The surface this nanobody covers on its target, an mRNA interferase from Chloroflexota, is a patch of strands and the loops around them. It mixes aromatic and aliphatic side chains with charged groups and exposed backbone, and all three of the binder's CDR loops reach it.

The target sequence: MQTSDARKKISQGDVYWIPLEATSGSEPGYTHPHVVIQDNVFNRSRISTVVVCALTTNMKRAKAPGNVLLEAGEANLPRQSVVVVSQVSTVEKTQLGEYIGSLSGQRIDQILAGMQFLQSMTESREISDAEE

The starting nanobody: QVQLVESGGGLVQAGGSLRLSCGASGTGFIIGIMGWYRQASGKQRELVASIDRAGITDYADSVKGRFTISRDNAKNTVYLQMNSLKPEDTAVYYCKAKAYEDYRANEYWGQGTQVTVSS

Computed backbone of the complex, before any changes:
């Protein structure tokens, strides 16, 4: 028995659902959107993981330094969303849920700049794979 | 709530073609994977074809090469082109969609459309 293996290639800027239970052990059926920030050189390699950044509809997060406010419709998201540049996680490629849509190159640049800004404000780095 | 509306069923001669459509209505959610299932009289409901938002498809072996699933993401509509129909394809065809609202995923079914293939 053979199935077609035409899976979508993972690209920087793609937005995916990641089940919350995969990151925190929460109830089934809960899932959160994340954007792939990992460079395509690594996305297309044998590396089994991707680096992602969480999105939220909690607009209070839009005021945090470095975060990026997305408008309704971007990446097929029905409401305004905020990319929370401090919520970076490494997940297995197999843990990615359904593809939602993709952000523009300009948005990718903004996210990366926000992450660099946040990192330059601290002397030590803690990488958290927890999600809000 | 998401509502799924199927159309395109009917009676057709063996060797003929039909095109099924299923539109998902509502606002405030994202429709993910969509698909078609069928249930012949006295049998269990079985997957016919599915397509995710990225366009990745899966087909039951019994329909591969004869049926083609496609979708229009802007309209939240899935289509099933059924060619070279056989009497064995006679069934009620159901649309299924996974929808995401407020970080919850739920599955929804249409009411079904009858496809009858006569010899």
């Amino acid at each position: 028995m053979q199935t077609s293996d035409a899976r979508k290639k993972i690209s920087q800027g793609d937005v995916y659902w990641i089940p919350l239970e995969a990151t925190s052990g929460s109830e089934p059926g809960y899932t959160h959107p994340h954007v792939v920030i990992q460079d395509n050189v690594f996305n297309r390699s044998r590396i089994s993981t991707v680096v992602v950044c969480a999105l939220t509809t909690n607009m209070k997060r839009a005021k945090a330094p470095g975060n990026v406010l997305l408008e309704a419709g971007e990446a097929n998201l029905p409401r305004q969303s905020v990319v929370v540049v401090s919520q970076v996680s490494t997940v297995e490629k197999t843990q990615l849920g359904e593809y939602i849509g993709s952000l523009s190159g300009q948005r990718i640049d903004q996210i990366l700049a926000g992450m660099q800004f946040l990192q330059s404000m601290t002397e030590s780095r803690e990488i958290s794979d927890a999600e809000e | 709530q998401v509502q799924l509306v199927e159309s395109g069923g009917g009676l057709v001669q063996a060797g003929g073609s039909l095109r099924l459509s299923c539109g998902a209505s509502g606002t405030g959610f994202i429709i993910g994977i969509m698909g078609w299932y069928r249930q012949a009289s006295g049998k269990q409901r079985e997957l016919v074809a599915s397509i995710d938002r990225a366009g990745i498809t899966d087909y039951a072996d019994s329909v591969k090469g004869r049926f083609t699933i496609s979708r229009d993401n802007a309209k939240n509509t899935v289509y099933l082109q059924m060619n070279s129909l056989k009497p064995e394809d006679t069934a009620v065809y159901y649309c299924k969609a996974k929808a995401y609202e407020d970080y919850r995923a739920n599955e929804y079914w249409g009411q079904g459309t009858q496809v009858t293939v006569s010899s």

Residues are numbered sequentially along each chain, not by an antibody scheme. All structures and binding effects here are computed, and none is an experimental measurement. Each mutant is built on the current lead, the best design up to that point, and compared with it.

Q: What happens with Ile56Asp and Glu101Met together?

A: The binder's Ile56, in CDR2, rests against the target's Ala6 and Lys8, while its Glu101, in CDR3, has no steady contact. The pair is predicted to destabilize the complex greatly. No reliable pose emerges, so there are no new contacts to inspect and neither swap can be singled out.

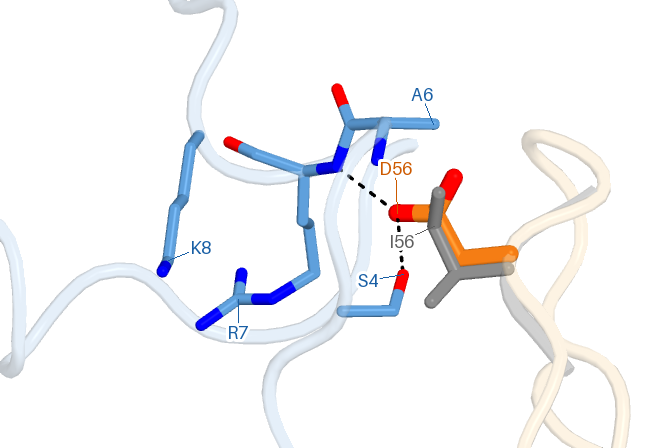
Ile56Asp near target Ala6, Arg7 and Lys8, with the old side chain gray, the new one orange and target residues blue. Dashes in these pictures mark polar contacts in a single prediction; the text goes by what most predictions agree on, which may be fewer bonds.

Q: How about two lysines, Ile30Lys and Tyr103Lys?

A: Ile30, in the binder's CDR1, sits against target Trp17, Leu77, Pro78 and Ile100. Binder Tyr103, in CDR3, lies on target His32 and Pro33 and hydrogen-bonds to the backbone of Thr31 and Thr57. Predicted affinity is far lower, and the model cannot place the binder with confidence. Putting charge into largely nonpolar contacts could be costly at either site.

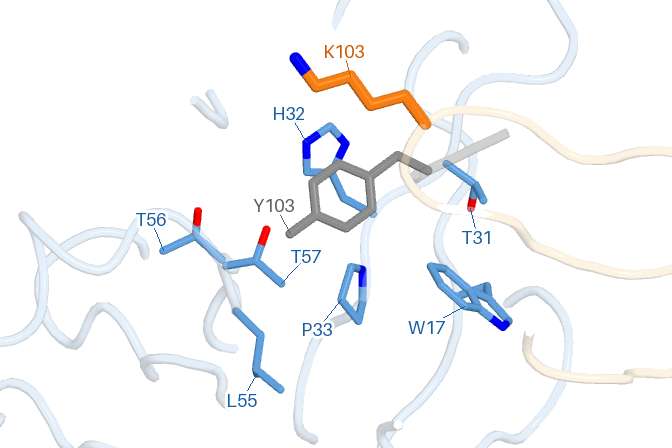
Tyr103Lys overlaid on the lead's pose, near target Trp17, His32 and Pro33.

Q: What do Arg53Asn and Tyr100Pro do?

A: Binder Arg53, in CDR2, touches target Asn76 and hydrogen-bonds to the backbone of Ile100. Binder Tyr100, in CDR3, contacts target Trp17, Thr31 and Glu98, and hydrogen-bonds to that glutamate. This mutant is predicted to destabilize the complex severely, leaving no dependable pose. Asparagine lacks arginine's reach, and proline has neither an aromatic ring nor a hydroxyl, so either could be responsible.

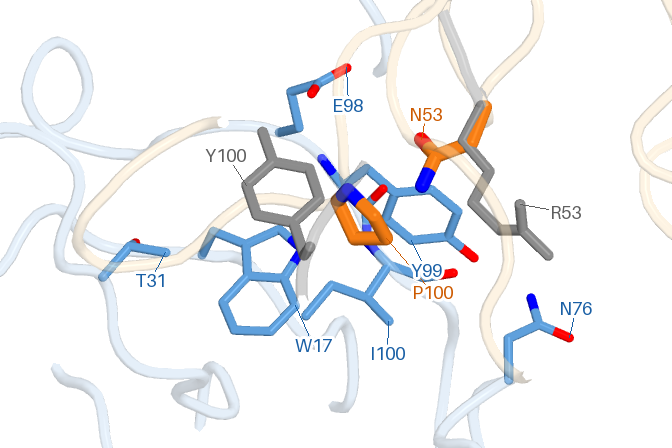
Tyr100Pro and Arg53Asn overlaid on the lead's pose, near target Trp17, Asn76, Glu98 and Ile100.

Q: And Ile33Asn with Ile56Thr?

A: Binder Ile33, in CDR1, leans on target Glu98 and hydrogen-bonds to it through its own backbone, and binder Ile56 touches target Ala6 and Lys8. Predicted affinity falls steeply, with the binder's placement uncertain. Both swaps shrink a hydrophobic side chain and make it polar, but their effects cannot be separated.

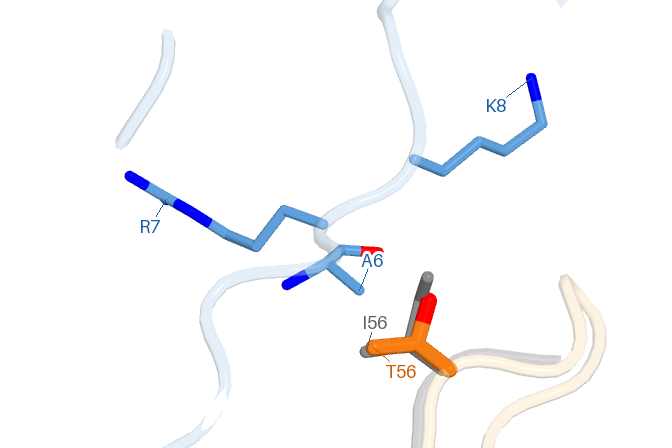
Ile56Thr overlaid on the lead's pose, beside target Ala6, Arg7 and Lys8.

Q: What does Ile56Asp do alongside Tyr103Trp?

A: Binder Ile56 still meets target Ala6 and Lys8, and binder Tyr103 covers target His32 and Pro33, with hydrogen bonds to the backbone of Thr31 and Thr57. The combination is predicted to stabilize the complex, and it becomes the current lead.

Trp103 keeps the backbone bond to target Thr31 and, though the bond to Thr57 goes, spreads across Trp17, His32, Pro33, Leu55, Thr56 and Thr57. Asp56 has no steady contact. Nearby, binder Arg104 trades a hydrogen bond to target Tyr30 for a salt bridge with Glu27. The larger ring plausibly fills this site better, although neither swap is tested alone.

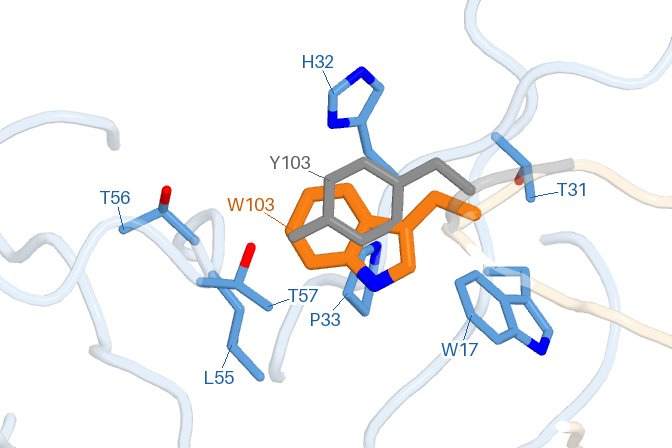
Tyr103Trp among target Trp17, Thr31, His32, Pro33, Leu55, Thr56 and Thr57.

Q: What is the effect of Ile33Thr by itself?

A: Binder Ile33 offers target Glu98 both packing and a backbone hydrogen bond. With threonine, predicted affinity is much lower. Thr33 keeps the backbone bond and even adds a second hydrogen bond to the glutamate, but the packing disappears, and binder Ile30 loses touch with target Trp17. Nonpolar bulk seems to be worth more here than an extra polar contact.

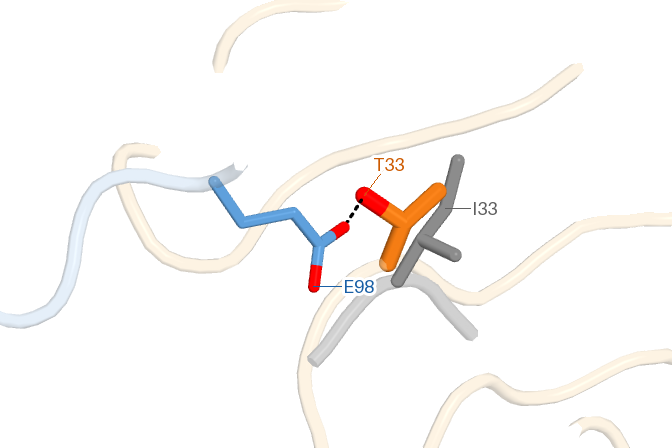
Ile33Thr next to target Glu98.

Q: How does Asp52Gln fare?

A: Binder Asp52, in CDR2, only grazes target Glu98. The swap is predicted to destabilize the complex. Gln52 makes no steady contact, and while binder Ile30 picks up target Asn76, binder Arg53 loses its bond to the backbone of target Ile100. The longer side chain may be nudging its neighbor out of position.

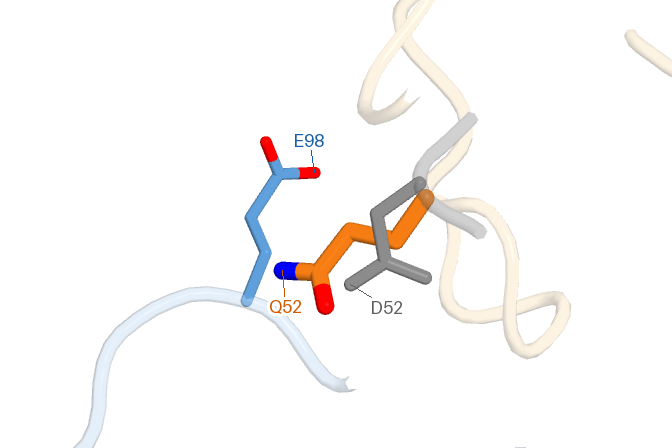
Asp52Gln near target Glu98.

Q: What about another aromatic ring, with Tyr100His?

A: Binder Tyr100 spans target Trp17, Thr31 and Glu98, hydrogen-bonding to the last. Predicted affinity drops sharply. His100 retains only Trp17. Binder Lys98 now touches target Glu98 and binder Trp103 gains a backbone hydrogen bond to target Thr31, but Arg104 loses its salt bridge to target Glu27. Histidine is probably too short to bridge the site as tyrosine does.

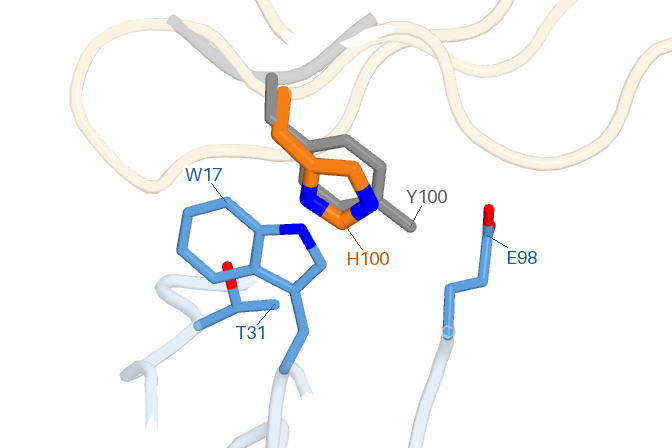
Tyr100His with target Trp17, Thr31 and Glu98.

Q: What follows from pairing Tyr100Pro with Arg104His?

A: Binder Tyr100 holds the same three target residues, and binder Arg104, also in CDR3, rests on target Tyr30 and pairs with Glu27. The mutant is predicted to destabilize the complex heavily, and no trustworthy pose is found. Both mutants carrying Pro100 behave this way, which casts suspicion on the proline without clearing His104.

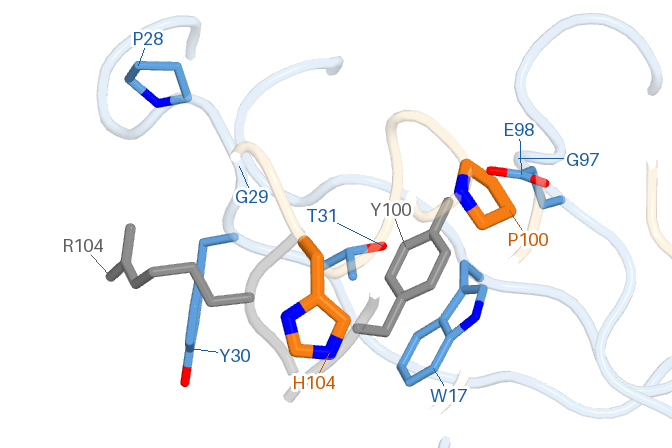
Arg104His and Tyr100Pro overlaid on the lead's pose, near target Trp17, Tyr30, Thr31 and Glu98.

Q: What comes of Ile31Met and Lys98Arg?

A: Binder Ile31, in CDR1, has no steady contact, and binder Lys98, in CDR3, just brushes target Glu98. Predicted affinity is higher, and both swaps are carried forward. Arg98 forms a salt bridge with that glutamate, while Met31 makes no lasting contact. Binder Arg104 switches from target Glu27 back to a hydrogen bond with Tyr30. Arginine's broad, far-reaching charged group is the likelier source of the gain, though methionine may contribute indirectly.

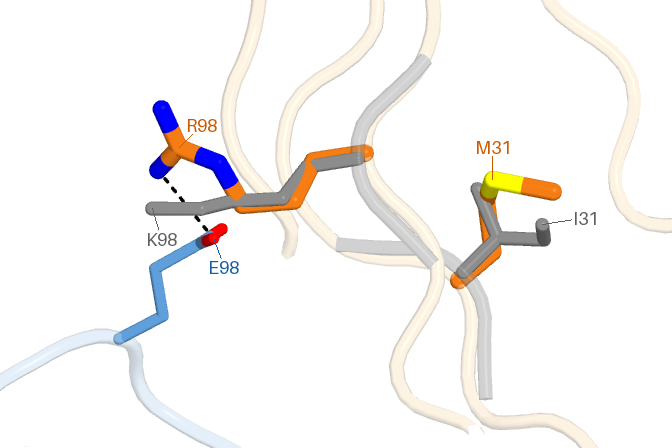
Lys98Arg and Ile31Met, shown with target Glu98.

Q: What does Asp52Asn change?

A: In the current lead, binder Asp52 has no steady target contact. The swap is predicted to stabilize the complex, so this mutant takes over as lead. Asn52 only skims target Glu98. Elsewhere, binder Asp58 gains a salt bridge with target Arg7, and binder Arg104 loses its hydrogen bond to target Tyr30. Removing a negative charge near Glu98 may help, provided the side chain stays short: glutamine, tried in the previous lead, is also neutral but longer.

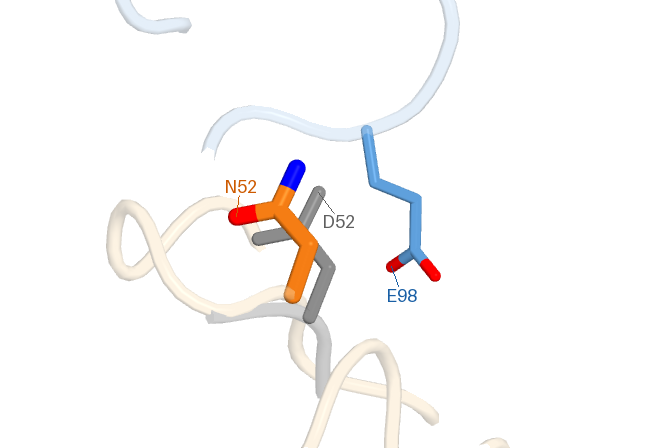
Asp52Asn near target Glu98.

Q: How does the interface respond to Ile33Pro?

A: Binder Ile33 still lies against target Glu98 and hydrogen-bonds to it through the backbone. Predicted affinity is far lower, with no convincing pose. Proline has no backbone NH to donate and restricts the loop's shape, so it probably undermines both interactions.

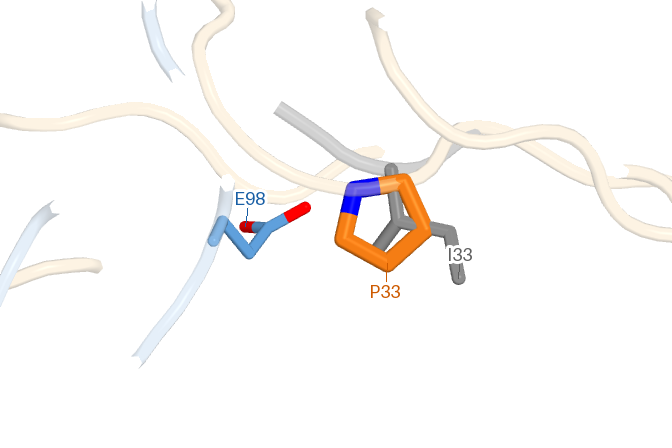
Ile33Pro overlaid on the lead's pose, beside target Glu98.

Q: What if Arg53Glu and Arg104Leu are combined?

A: Binder Arg53 contacts target Asn76 and Ile100, bonding to the latter's backbone, and binder Arg104 lies on target Tyr30. Together the swaps are predicted to destabilize the complex strongly, and the model settles on no clear pose. Glutamate cannot donate arginine's hydrogen bond, and leucine lacks its flat charged tip. Either loss could matter.

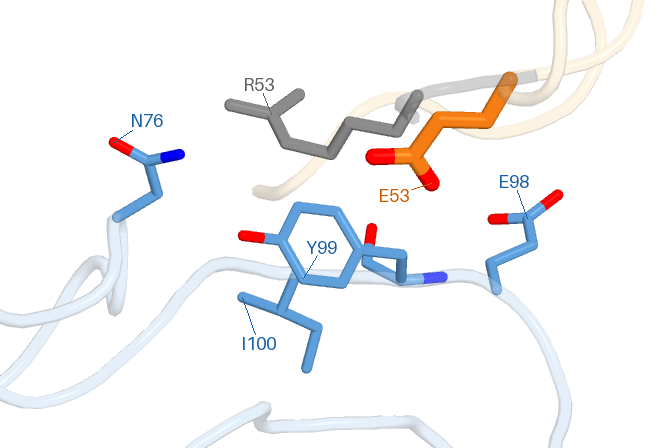
Arg53Glu near target Asn76, Glu98, Tyr99 and Ile100.

Q: And Arg104Thr alone?

A: Binder Arg104's one steady contact in the current lead is with target Tyr30. The swap lowers predicted affinity by a wide margin. Thr104 touches target Gly29 instead, and the pose shifts. Binder Arg98 gains a salt bridge with target Asp5, but binder Ile30 leaves target Leu77 and Pro78, and binder Arg53 leaves target Asn76. Arginine's contact with the Tyr30 ring may help set the angle of the whole nanobody.

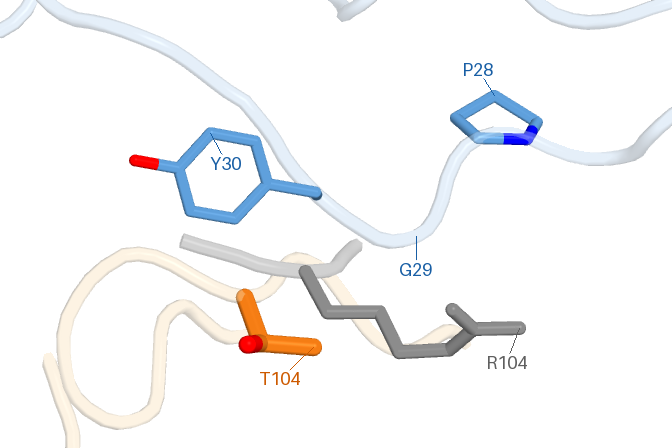
Arg104Thr beside target Pro28, Gly29 and Tyr30.

Q: What does Tyr100Leu do?

A: Binder Tyr100 contacts target Trp17, Thr31 and Glu98, with a hydrogen bond to the glutamate. Leucine is predicted to destabilize the complex greatly and yields no reliable pose. Taken with histidine, it suggests that neither hydrophobicity nor a ring is enough, and that the site needs tyrosine's length and hydroxyl too.

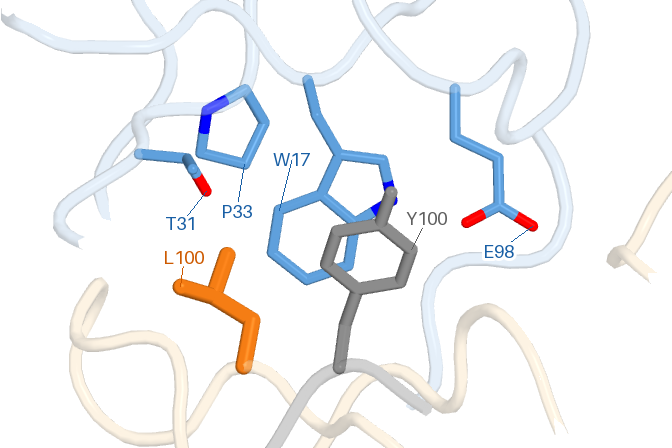
Tyr100Leu with target Trp17, Thr31, Pro33 and Glu98.

The best design overall carries Ile31Met, Asp52Asn, Ile56Asp, Lys98Arg and Tyr103Trp. Its predicted affinity is much higher than the starting nanobody's, and its interface is modelled with confidence.

Its sequence: QVQLVESGGGLVQAGGSLRLSCGASGTGFIMGIMGWYRQASGKQRELVASINRAGDTDYADSVKGRFTISRDNAKNTVYLQMNSLKPEDTAVYYCKARAYEDWRANEYWGQGTQVTVSS

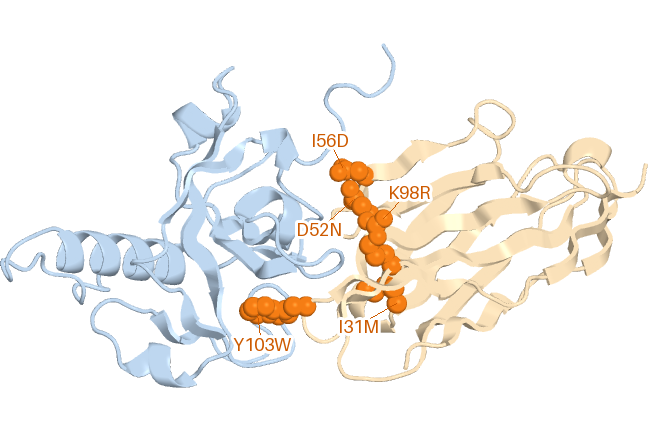
The whole final complex, with the target pale blue, the binder pale orange and the side chains that differ from the start as orange spheres.

The predictions favor a binder that covers the target's Trp17 with large nonpolar and aromatic groups: Ile30 reaching to Leu77 and Pro78, Tyr100 bridging to Glu98, and Trp103 lying over His32 and Pro33. Around the target's Glu98, they favor binder Ile33 for packing and a backbone bond, Arg98 for a salt bridge, and a short, neutral asparagine at 52.

At the edges, the modelled binder holds on with Arg53 at the backbone of target Ile100, Arg104 on target Tyr30, and Asp56 and Asp58 by target Arg7 and Lys8. Backbone bonds from binder Trp103 and Ala105 to target Thr31 and Gly29 secure CDR3.

The predictions most clearly disfavor threonine or proline at binder position 33, glutamine at 52, smaller substitutes for Tyr100, and threonine at 104. Lysine at 30 or 103 and replacements for Arg53 also look risky, though those appear only in double mutants.